# Nanobody substitutions against an addiction module antitoxin

The target is a protein from Gammaproteobacteria annotated as an addiction module antitoxin, or possibly one domain of it.

Target sequence: MIVRYSDAFKRQLKRLSRRYRRIRSDVQPLLDQLCDGATPGDRIQVRGHVLYKVRVKNSDATRGKSGGYRIIYYLQTESERLLVAIYSKSDQGDIPHEILLEIIEQDD

Starting nanobody: QVQLQESGGGLVQAGGSLRLSCAASGITISGYHVAWYRQTPGKQRERIAIIVLGGYTLYVDSVKGRFTISRDDAKNTMYLQMNSLIPEDTAVYYCNLLRVDDGVETHFWGRGTQVTVSS

Folding the sequences together gives this model.
Amino acid sequence: MIVRYSDAFKRQLKRLSRRYRRIRSDVQPLLDQLCDGATPGDRIQVRGHVLYKVRVKNSDATRGKSGGYRIIYYLQTESERLLVAIYSKSDQGDIPHEILLEIIEQDD
Amino acid sequence: QVQLQESGGGLVQAGGSLRLSCAASGITISGYHVAWYRQTPGKQRERIAIIVLGGYTLYVDSVKGRFTISRDDAKNTMYLQMNSLIPEDTAVYYCNLLRVDDGVETHFWGRGTQVTVSS
Repeated sequence: MIVRYSDAFKRQLKRLSRRYRRIRSDVQPLLDQLCDGATPGDRIQVRGHVLYKVRVKNSDATRGKSGGYRIIYYLQTESERLLVAIYSKSDQGDIPHEILLEIIEQDD
Repeated sequence: QVQLQESGGGLVQAGGSLRLSCAASGITISGYHVAWYRQTPGKQRERIAIIVLGGYTLYVDSVKGRFTISRDDAKNTMYLQMNSLIPEDTAVYYCNLLRVDDGVETHFWGRGTQVTVSS
């Protein structure tokens, strides 16, 4: 399995890593699952595309309420997974589904 | 009471520039995606630029390279720098705040500002 990273995901990860130092270790188990061909998370179907939303623990968060990261990925081919977006639910709401498609379309 | 107010619109010659501003009151923009839309009579409002929270910016092809969206959360204001204007850019421009929770979209809209580009 090939895991690719959208420009949006890279910028969001960089921004989050300034605040959350353990973000990369928190995300690594998901990356390993995707490399192994697993498709974790909740399915989102938007205009004939299937995306997945995964809830990932934020080990830098000190509260017990729902927070953590949301990671959106896309099954680009049978052998390729595109990481579309990452965000912290404690910082913001979800990304609109139509915007997720635009990120995919504008990704090189 | 949430209010978004656009300013900076007007009449400009083709090739010119305008800078639109949108000041928010009654809401803090830092928790929202920020966008600019435009609308011509008889057509649907179209999103031309958006800053997705996390700092990623998207433009439609017709404005890419000419328009720049920005935000200043400390001033609770968003902006649209419009360069190399063409008559096809003539429209009412609206600022927008967007948040999505559990599939439910929340939008706040400005009143709109007219931009007219003369040939």

Numbering is sequential along each chain and follows no antibody scheme. The site on the target combines an early helix (Asp7 to Arg15), a loop (Lys89 to Pro96) and the helix after it (Ile99 to Gln106). All structures and binding effects described here are computed, not measured.

At the start, the nanobody's CDR2 lies against both helices and the loop. Its His33, in CDR1, and Leu98 and Val100, in CDR3, gather around target Pro96, while framework Arg47 forms a salt bridge with target Glu102. Each design makes one substitution in the best nanobody so far, called the reference, and is compared with it.

## 1. Glu105 to Gly

Changing Glu105 to Gly in CDR3 leaves the ranking about the same. The glutamate sits near the like charge of target Glu98, whereas glycine has no lasting contact. Removing that possible repulsion brings no evident benefit, and the starting nanobody remains the reference.

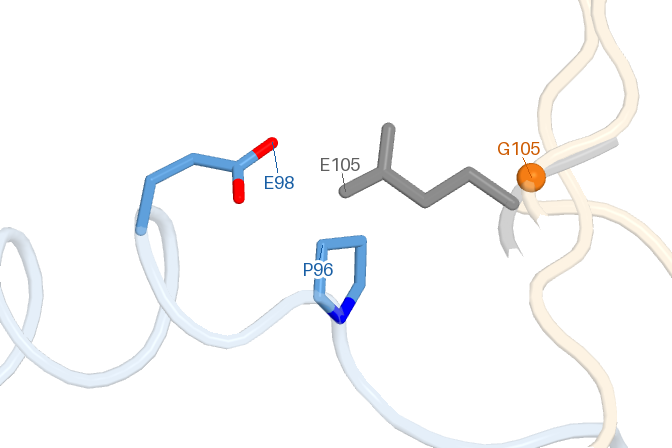
Glu105 to Gly, with the old side chain in gray, the new residue in orange, and target Pro96 and Glu98 in blue. Dashes in these pictures mark polar contacts in a single prediction; the description keeps to bonds found in a majority of the models.

## 2. Asp101 to His

With Asp101 to His, also in CDR3, the design scores level with the reference and is not kept. Aspartate only grazes target Lys89 and Gly93, and histidine finds no consistent partner. Binder Glu105 is also no longer close to target Glu98, again without benefit.

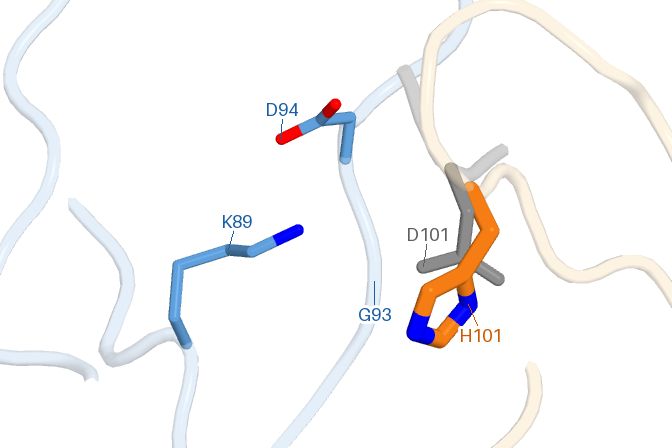
Asp101 to His, shown with target Lys89, Gly93 and Asp94.

## 3. Leu53 to Ala

The design carrying Leu53 to Ala in CDR2 is predicted to bind far more tightly and becomes the reference. Both residues rest against target Gln92, but alanine adds a backbone hydrogen bond to it. The smaller side chain probably lets the main chain settle into hydrogen-bonding position. The gain comes even though binder Val52 loses contact with target Ile95.

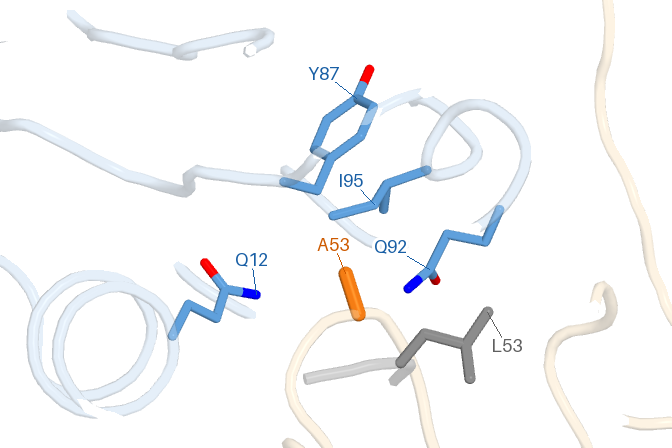
Leu53 to Ala among target Gln12, Tyr87, Gln92 and Ile95.

## 4. Tyr59 to Asp

Tyr59 to Asp, at the end of CDR2, ranks lower and is dropped. The backbone hydrogen bond to target Gln106 survives, and binder Val52 even regains target Ile95. These contacts do not explain the decline.

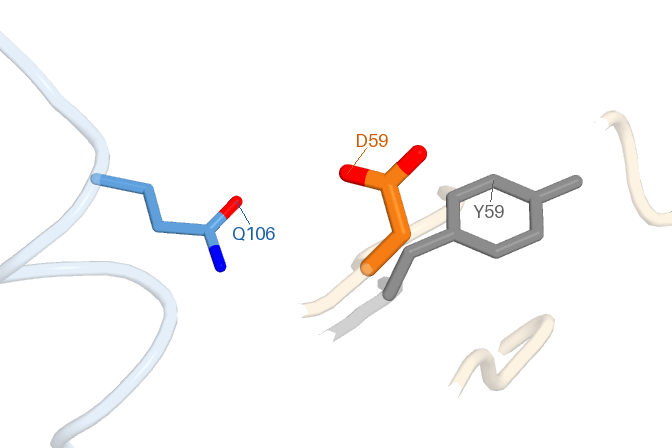
Tyr59 to Asp beside target Gln106.

## 5. Ala53 to Val

Ala53 to Val scores below the reference, so alanine stays. Valine still touches target Gln92 but, like the original leucine, lacks the backbone hydrogen bond. Together, the three residues suggest that a branched, bulkier side chain keeps this part of CDR2 from its preferred fit.

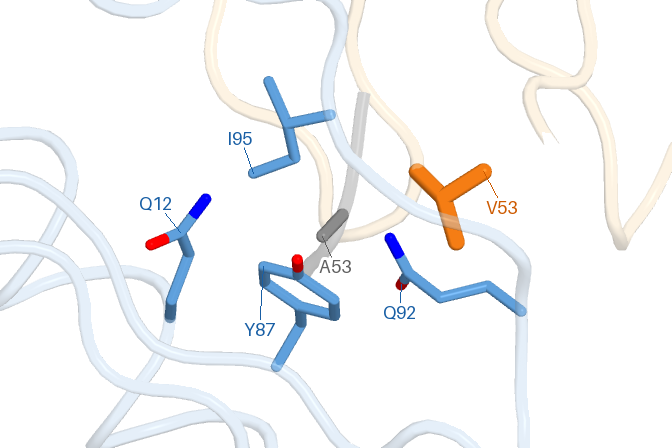
Ala53 to Val, with target Gln12, Tyr87, Gln92 and Ile95.

## 6. Leu58 to Tyr

After Leu58 to Tyr in CDR2, the nanobody is predicted to bind more weakly, and leucine is retained. Leucine lies against target Ile103 and Gln106, whereas tyrosine meets Ile99 and Glu102, a helical turn earlier. Binder Tyr59 loses its hydrogen bond to target Gln106, binder Tyr56 trades target Arg11 for Ile99, and the salt bridge from binder Arg47 moves from target Glu102 to Glu98. The ring appears to shift the nanobody along the helix.

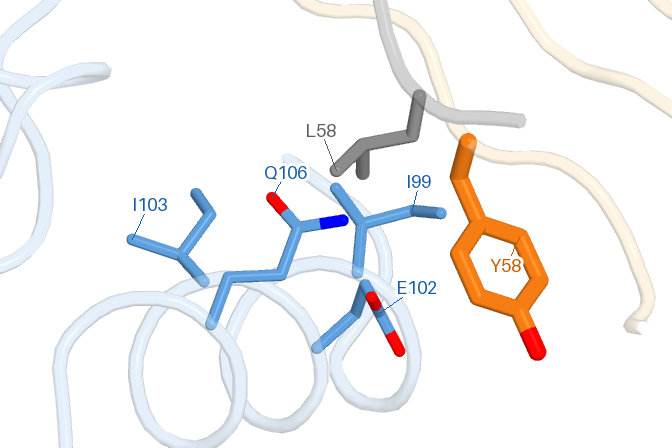
Leu58 to Tyr alongside target Ile99, Glu102, Ile103 and Gln106.

## 7. Leu58 to Trp

Leu58 to Trp also ranks lower and is set aside. Tryptophan makes the same move to target Ile99 and Glu102, and binder Tyr56 and Tyr59 again lose target Arg11 and Gln106, respectively. Binder Arg47 gains a salt bridge with target Glu98, while binder Asp102 approaches the like charge of target Asp94. Both aromatics seem too large for the place leucine occupies.

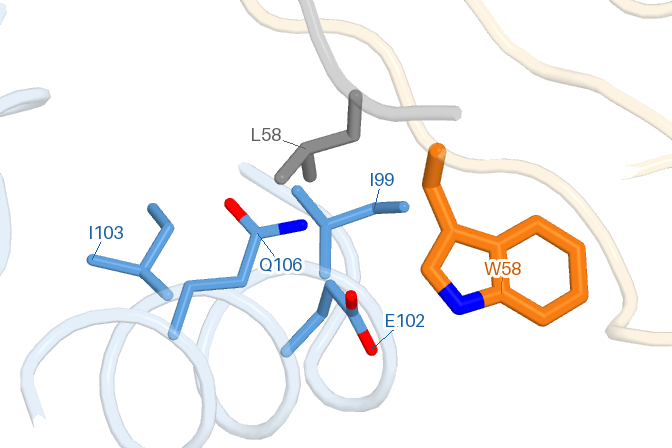
Leu58 to Trp, with target Ile99, Glu102, Ile103 and Gln106.

## 8. Arg99 to Gln

Arg99 to Gln in CDR3 scores below the reference, which stands. Arginine lies against target Gly93, while glutamine holds no contact, and the return of binder Val52 to target Ile95 does not compensate. No salt bridge is lost, so arginine's value may lie in its reach toward the loop.

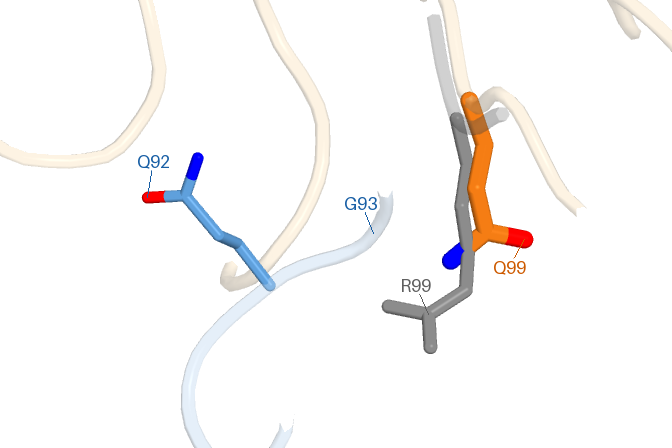
Arg99 to Gln near target Gln92 and Gly93.

## 9. Glu105 to Ile

Glu105 to Ile makes no appreciable difference to predicted binding and is not adopted. In this reference the glutamate only brushes target Pro96, and isoleucine makes no stable contact. With glycine also neutral, this CDR3 position appears to contribute little.

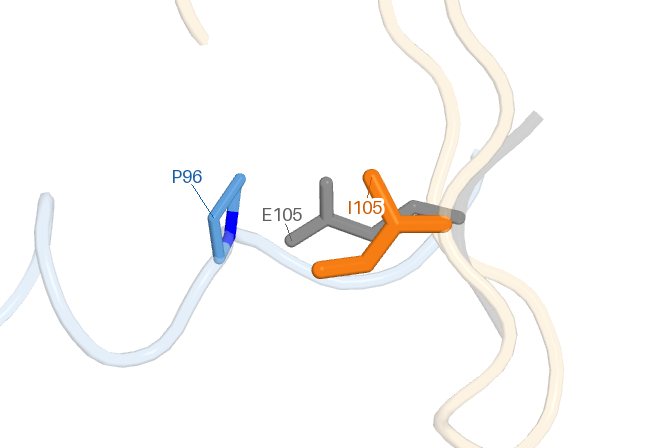
Glu105 to Ile, shown with target Pro96.

## 10. Leu98 to Asn

With Leu98 to Asn in CDR3, the design is predicted to bind far more weakly and is discarded. Leucine covers target Pro96, whose nonpolar ring suits a hydrocarbon partner, and the polar asparagine loses that contact. Binder Leu58 also leaves target Ile103, and binder Asp102 nears the acidic target Asp94, although binder Arg47 gains a salt bridge with target Glu98. Such scattered changes suggest that Leu98 helps seat the whole nanobody.

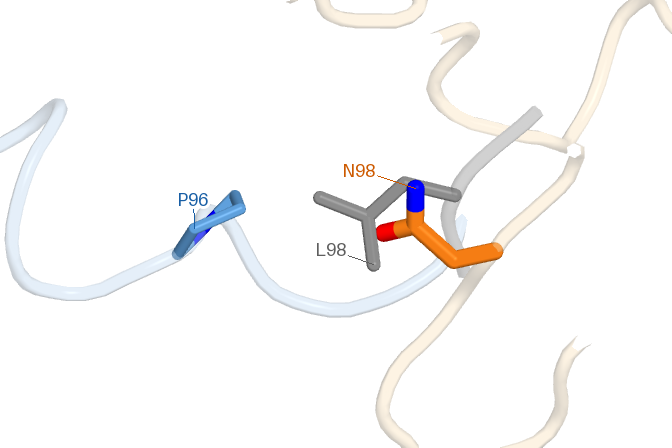
Leu98 to Asn next to target Pro96.

## 11. Tyr56 to Asp

Tyr56 to Asp in CDR2 ranks lower, leaving the reference in place. Tyrosine spans both target helices, touching Ala8, Arg11 and Ile103. Aspartate keeps Ala8, forms salt bridges with target Arg11 and Arg15, and hydrogen-bonds to target Gln12, but gives up Ile103. Charge pairing carries a cost in shedding water, and here it apparently cannot replace the ring's broad packing.

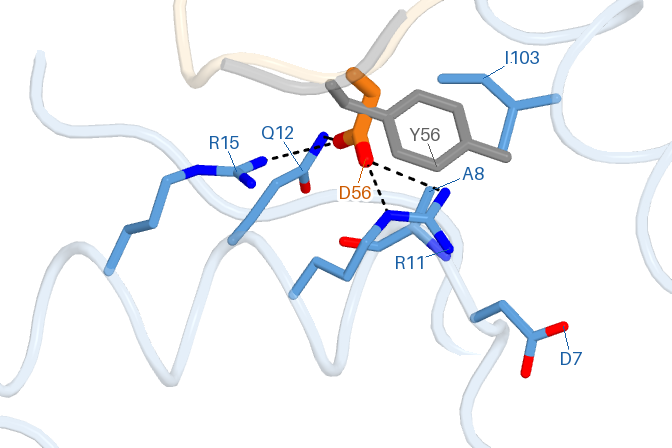
Tyr56 to Asp among target Asp7, Ala8, Arg11, Gln12, Arg15 and Ile103.

## 12. Val52 to Thr

Val52 to Thr in CDR2 ranks about even with the reference, so valine stays. Both side chains only skim target Gln12 and Ile99. They are similar in size and shape, and adding a hydroxyl seems to matter little at such a loose contact.

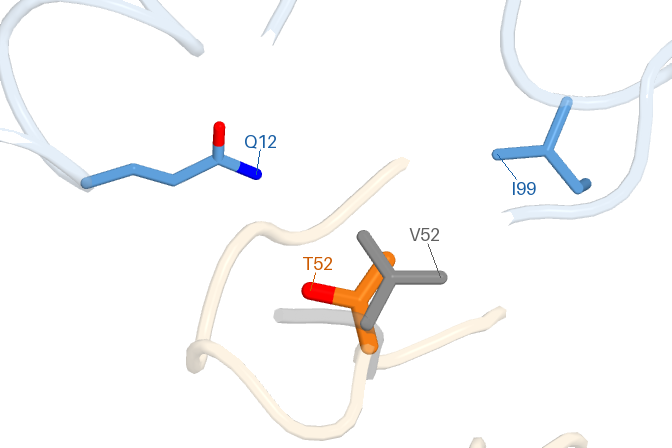
Val52 to Thr, with target Gln12 and Ile99.

## 13. Gly54 to Trp

Gly54 to Trp in CDR2 scores below the reference and is not retained. Glycine lightly touches target Gln12, Arg15 and Gln92, while tryptophan presses against Gln12, Gln92 and Ile95. Elsewhere, binder Leu58 loses target Ile103, and binder Asp102 gains a backbone hydrogen bond to target Asp94 while nearing its like charge. Making room for the ring may cost more than its packing returns.

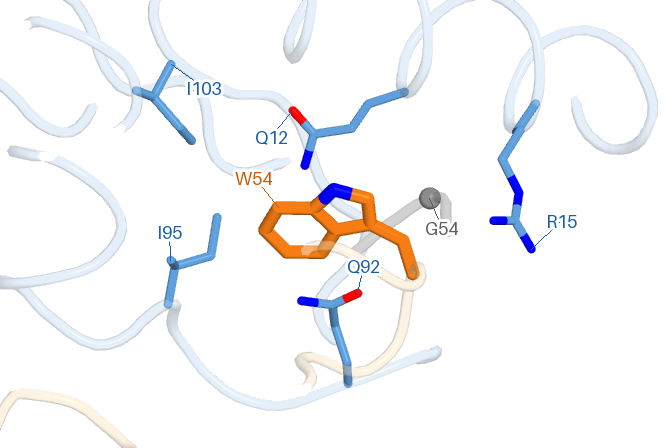
Gly54 to Trp amid target Gln12, Arg15, Gln92, Ile95 and Ile103.

## 14. Val34 to Ala

Val34 to Ala in CDR1 scores above the reference and is carried forward with Ala53. Neither residue at position 34 keeps contact with the target. However, binder Gly31 gains a main-chain hydrogen bond with the backbone of target Gly93, and binder Val52 returns to target Ile95. The effect is probably indirect, with a smaller side chain letting the binding loops settle differently.

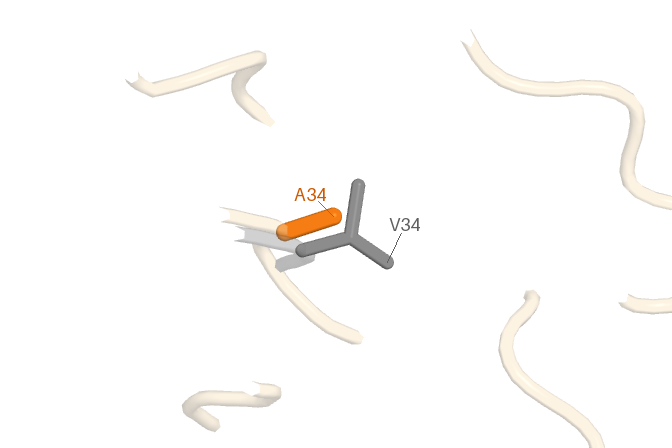
Val34 to Ala, with no target residue near enough to be drawn.

## 15. Tyr56 to Phe

The Tyr56 to Phe design is predicted to bind more weakly, so tyrosine remains. Phenylalanine preserves contact with target Ala8, Arg11 and Ile103 but misses Asp7, which tyrosine touches in this reference. Binder Leu58 also loses target Gln106. Taken with the aspartate result, this suggests that both the ring and its hydroxyl matter.

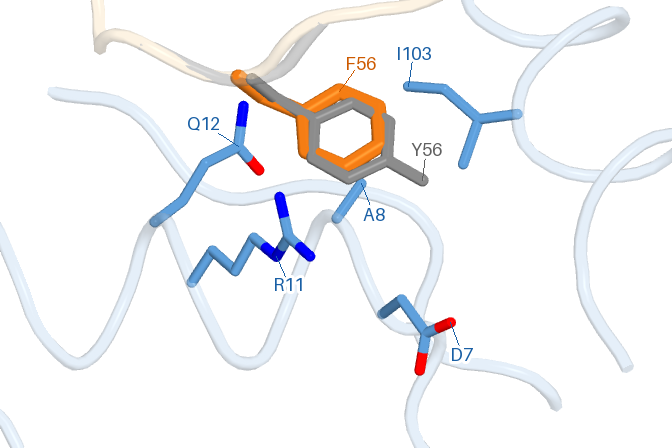
Tyr56 to Phe, with target Asp7, Ala8, Arg11, Gln12 and Ile103.

## 16. Val52 to Leu

Val52 to Leu ranks higher and becomes the reference. Valine rests on target Ile95, while the longer leucine reaches both Ile95 and Ile99. Since valine-sized threonine made little difference earlier, the gain likely comes from extra reach across this hydrophobic patch.

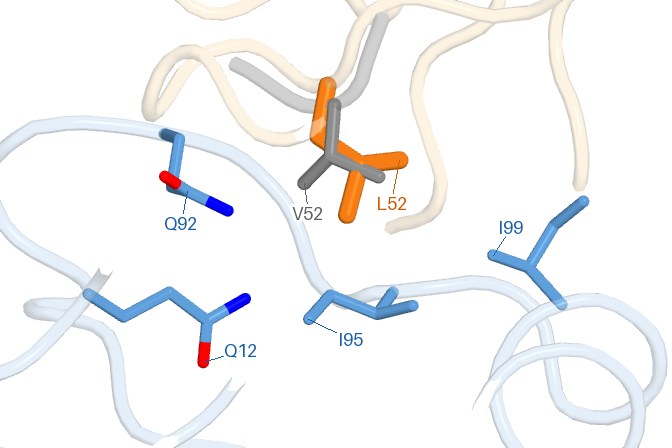
Val52 to Leu among target Gln12, Gln92, Ile95 and Ile99.

## 17. Val100 to Thr

Val100 to Thr in CDR3 leaves predicted binding essentially unchanged and is not kept. Threonine preserves the hydrogen bond between its backbone and that of target Asp94, but loses valine's packing against Asp94 and Pro96. Like charges also draw together: binder Arg99 with target Lys89, and binder Asp101 with target Asp94. The backbone bond may be what counts most here, though the contacts do not fully explain the tolerance.

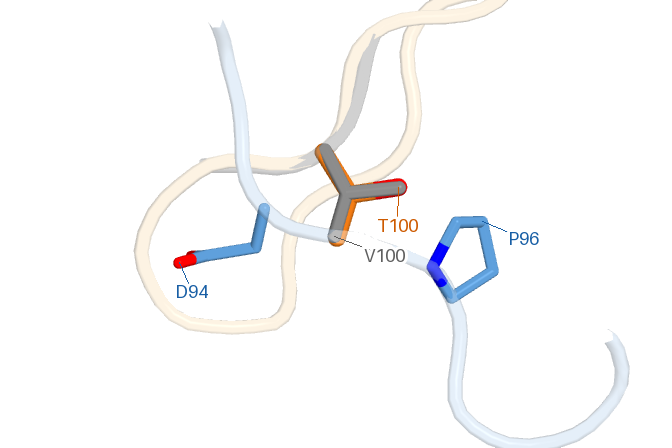
Val100 to Thr beside target Asp94 and Pro96.

## The resulting nanobody

Design 16 is the best overall. It combines Leu53 to Ala, Val34 to Ala and Val52 to Leu, and is predicted to bind far more tightly than the starting nanobody, with a confidently modelled interface.

Final sequence: QVQLQESGGGLVQAGGSLRLSCAASGITISGYHAAWYRQTPGKQRERIAIILAGGYTLYVDSVKGRFTISRDDAKNTMYLQMNSLIPEDTAVYYCNLLRVDDGVETHFWGRGTQVTVSS

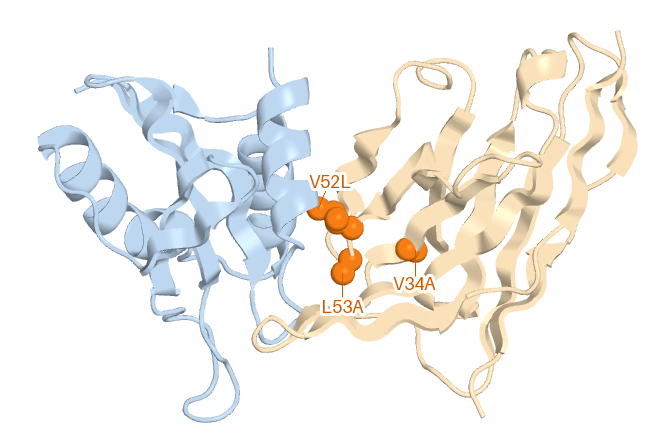
The whole final complex, with the target in pale blue, the nanobody in pale orange, and its substituted side chains Ala34, Leu52 and Ala53 as orange spheres.

## What this target wants from a binder

The predictions favor well-sized hydrophobic side chains along the target's loop and the following helix. Binder Leu98 covers target Pro96, Leu52 spans target Ile95 and Ile99, and Leu58 fits against target Ile103 and Gln106. At binder position 56 they favor tyrosine, which bridges the helices and, in the final model, hydrogen-bonds to target Asp7.

Near target Gln92, the predictions favor small residues that leave the binder's backbone accessible. In the final model Ala53 supplies packing, while Gly54 makes the backbone hydrogen bonds, to target Gln92 and Arg15. Alanine is also preferred at binder position 34, away from direct contact. Binder Gly31, His33 and Val100 hydrogen-bond to the target loop's backbone, and Arg47 and Asp101 pair with target Glu102 and Lys89, although no design isolates the value of these bonds.

The predictions disfavor tyrosine or tryptophan at binder position 58, added bulk at 53 or 54, and especially a polar asparagine at 98. They also prefer Tyr59 to aspartate and Arg99 to glutamine, while position 105 is indifferent to the residues tried. Extra salt bridges or packing bring no predicted advantage in these designs when they displace the existing fit against the target's helices.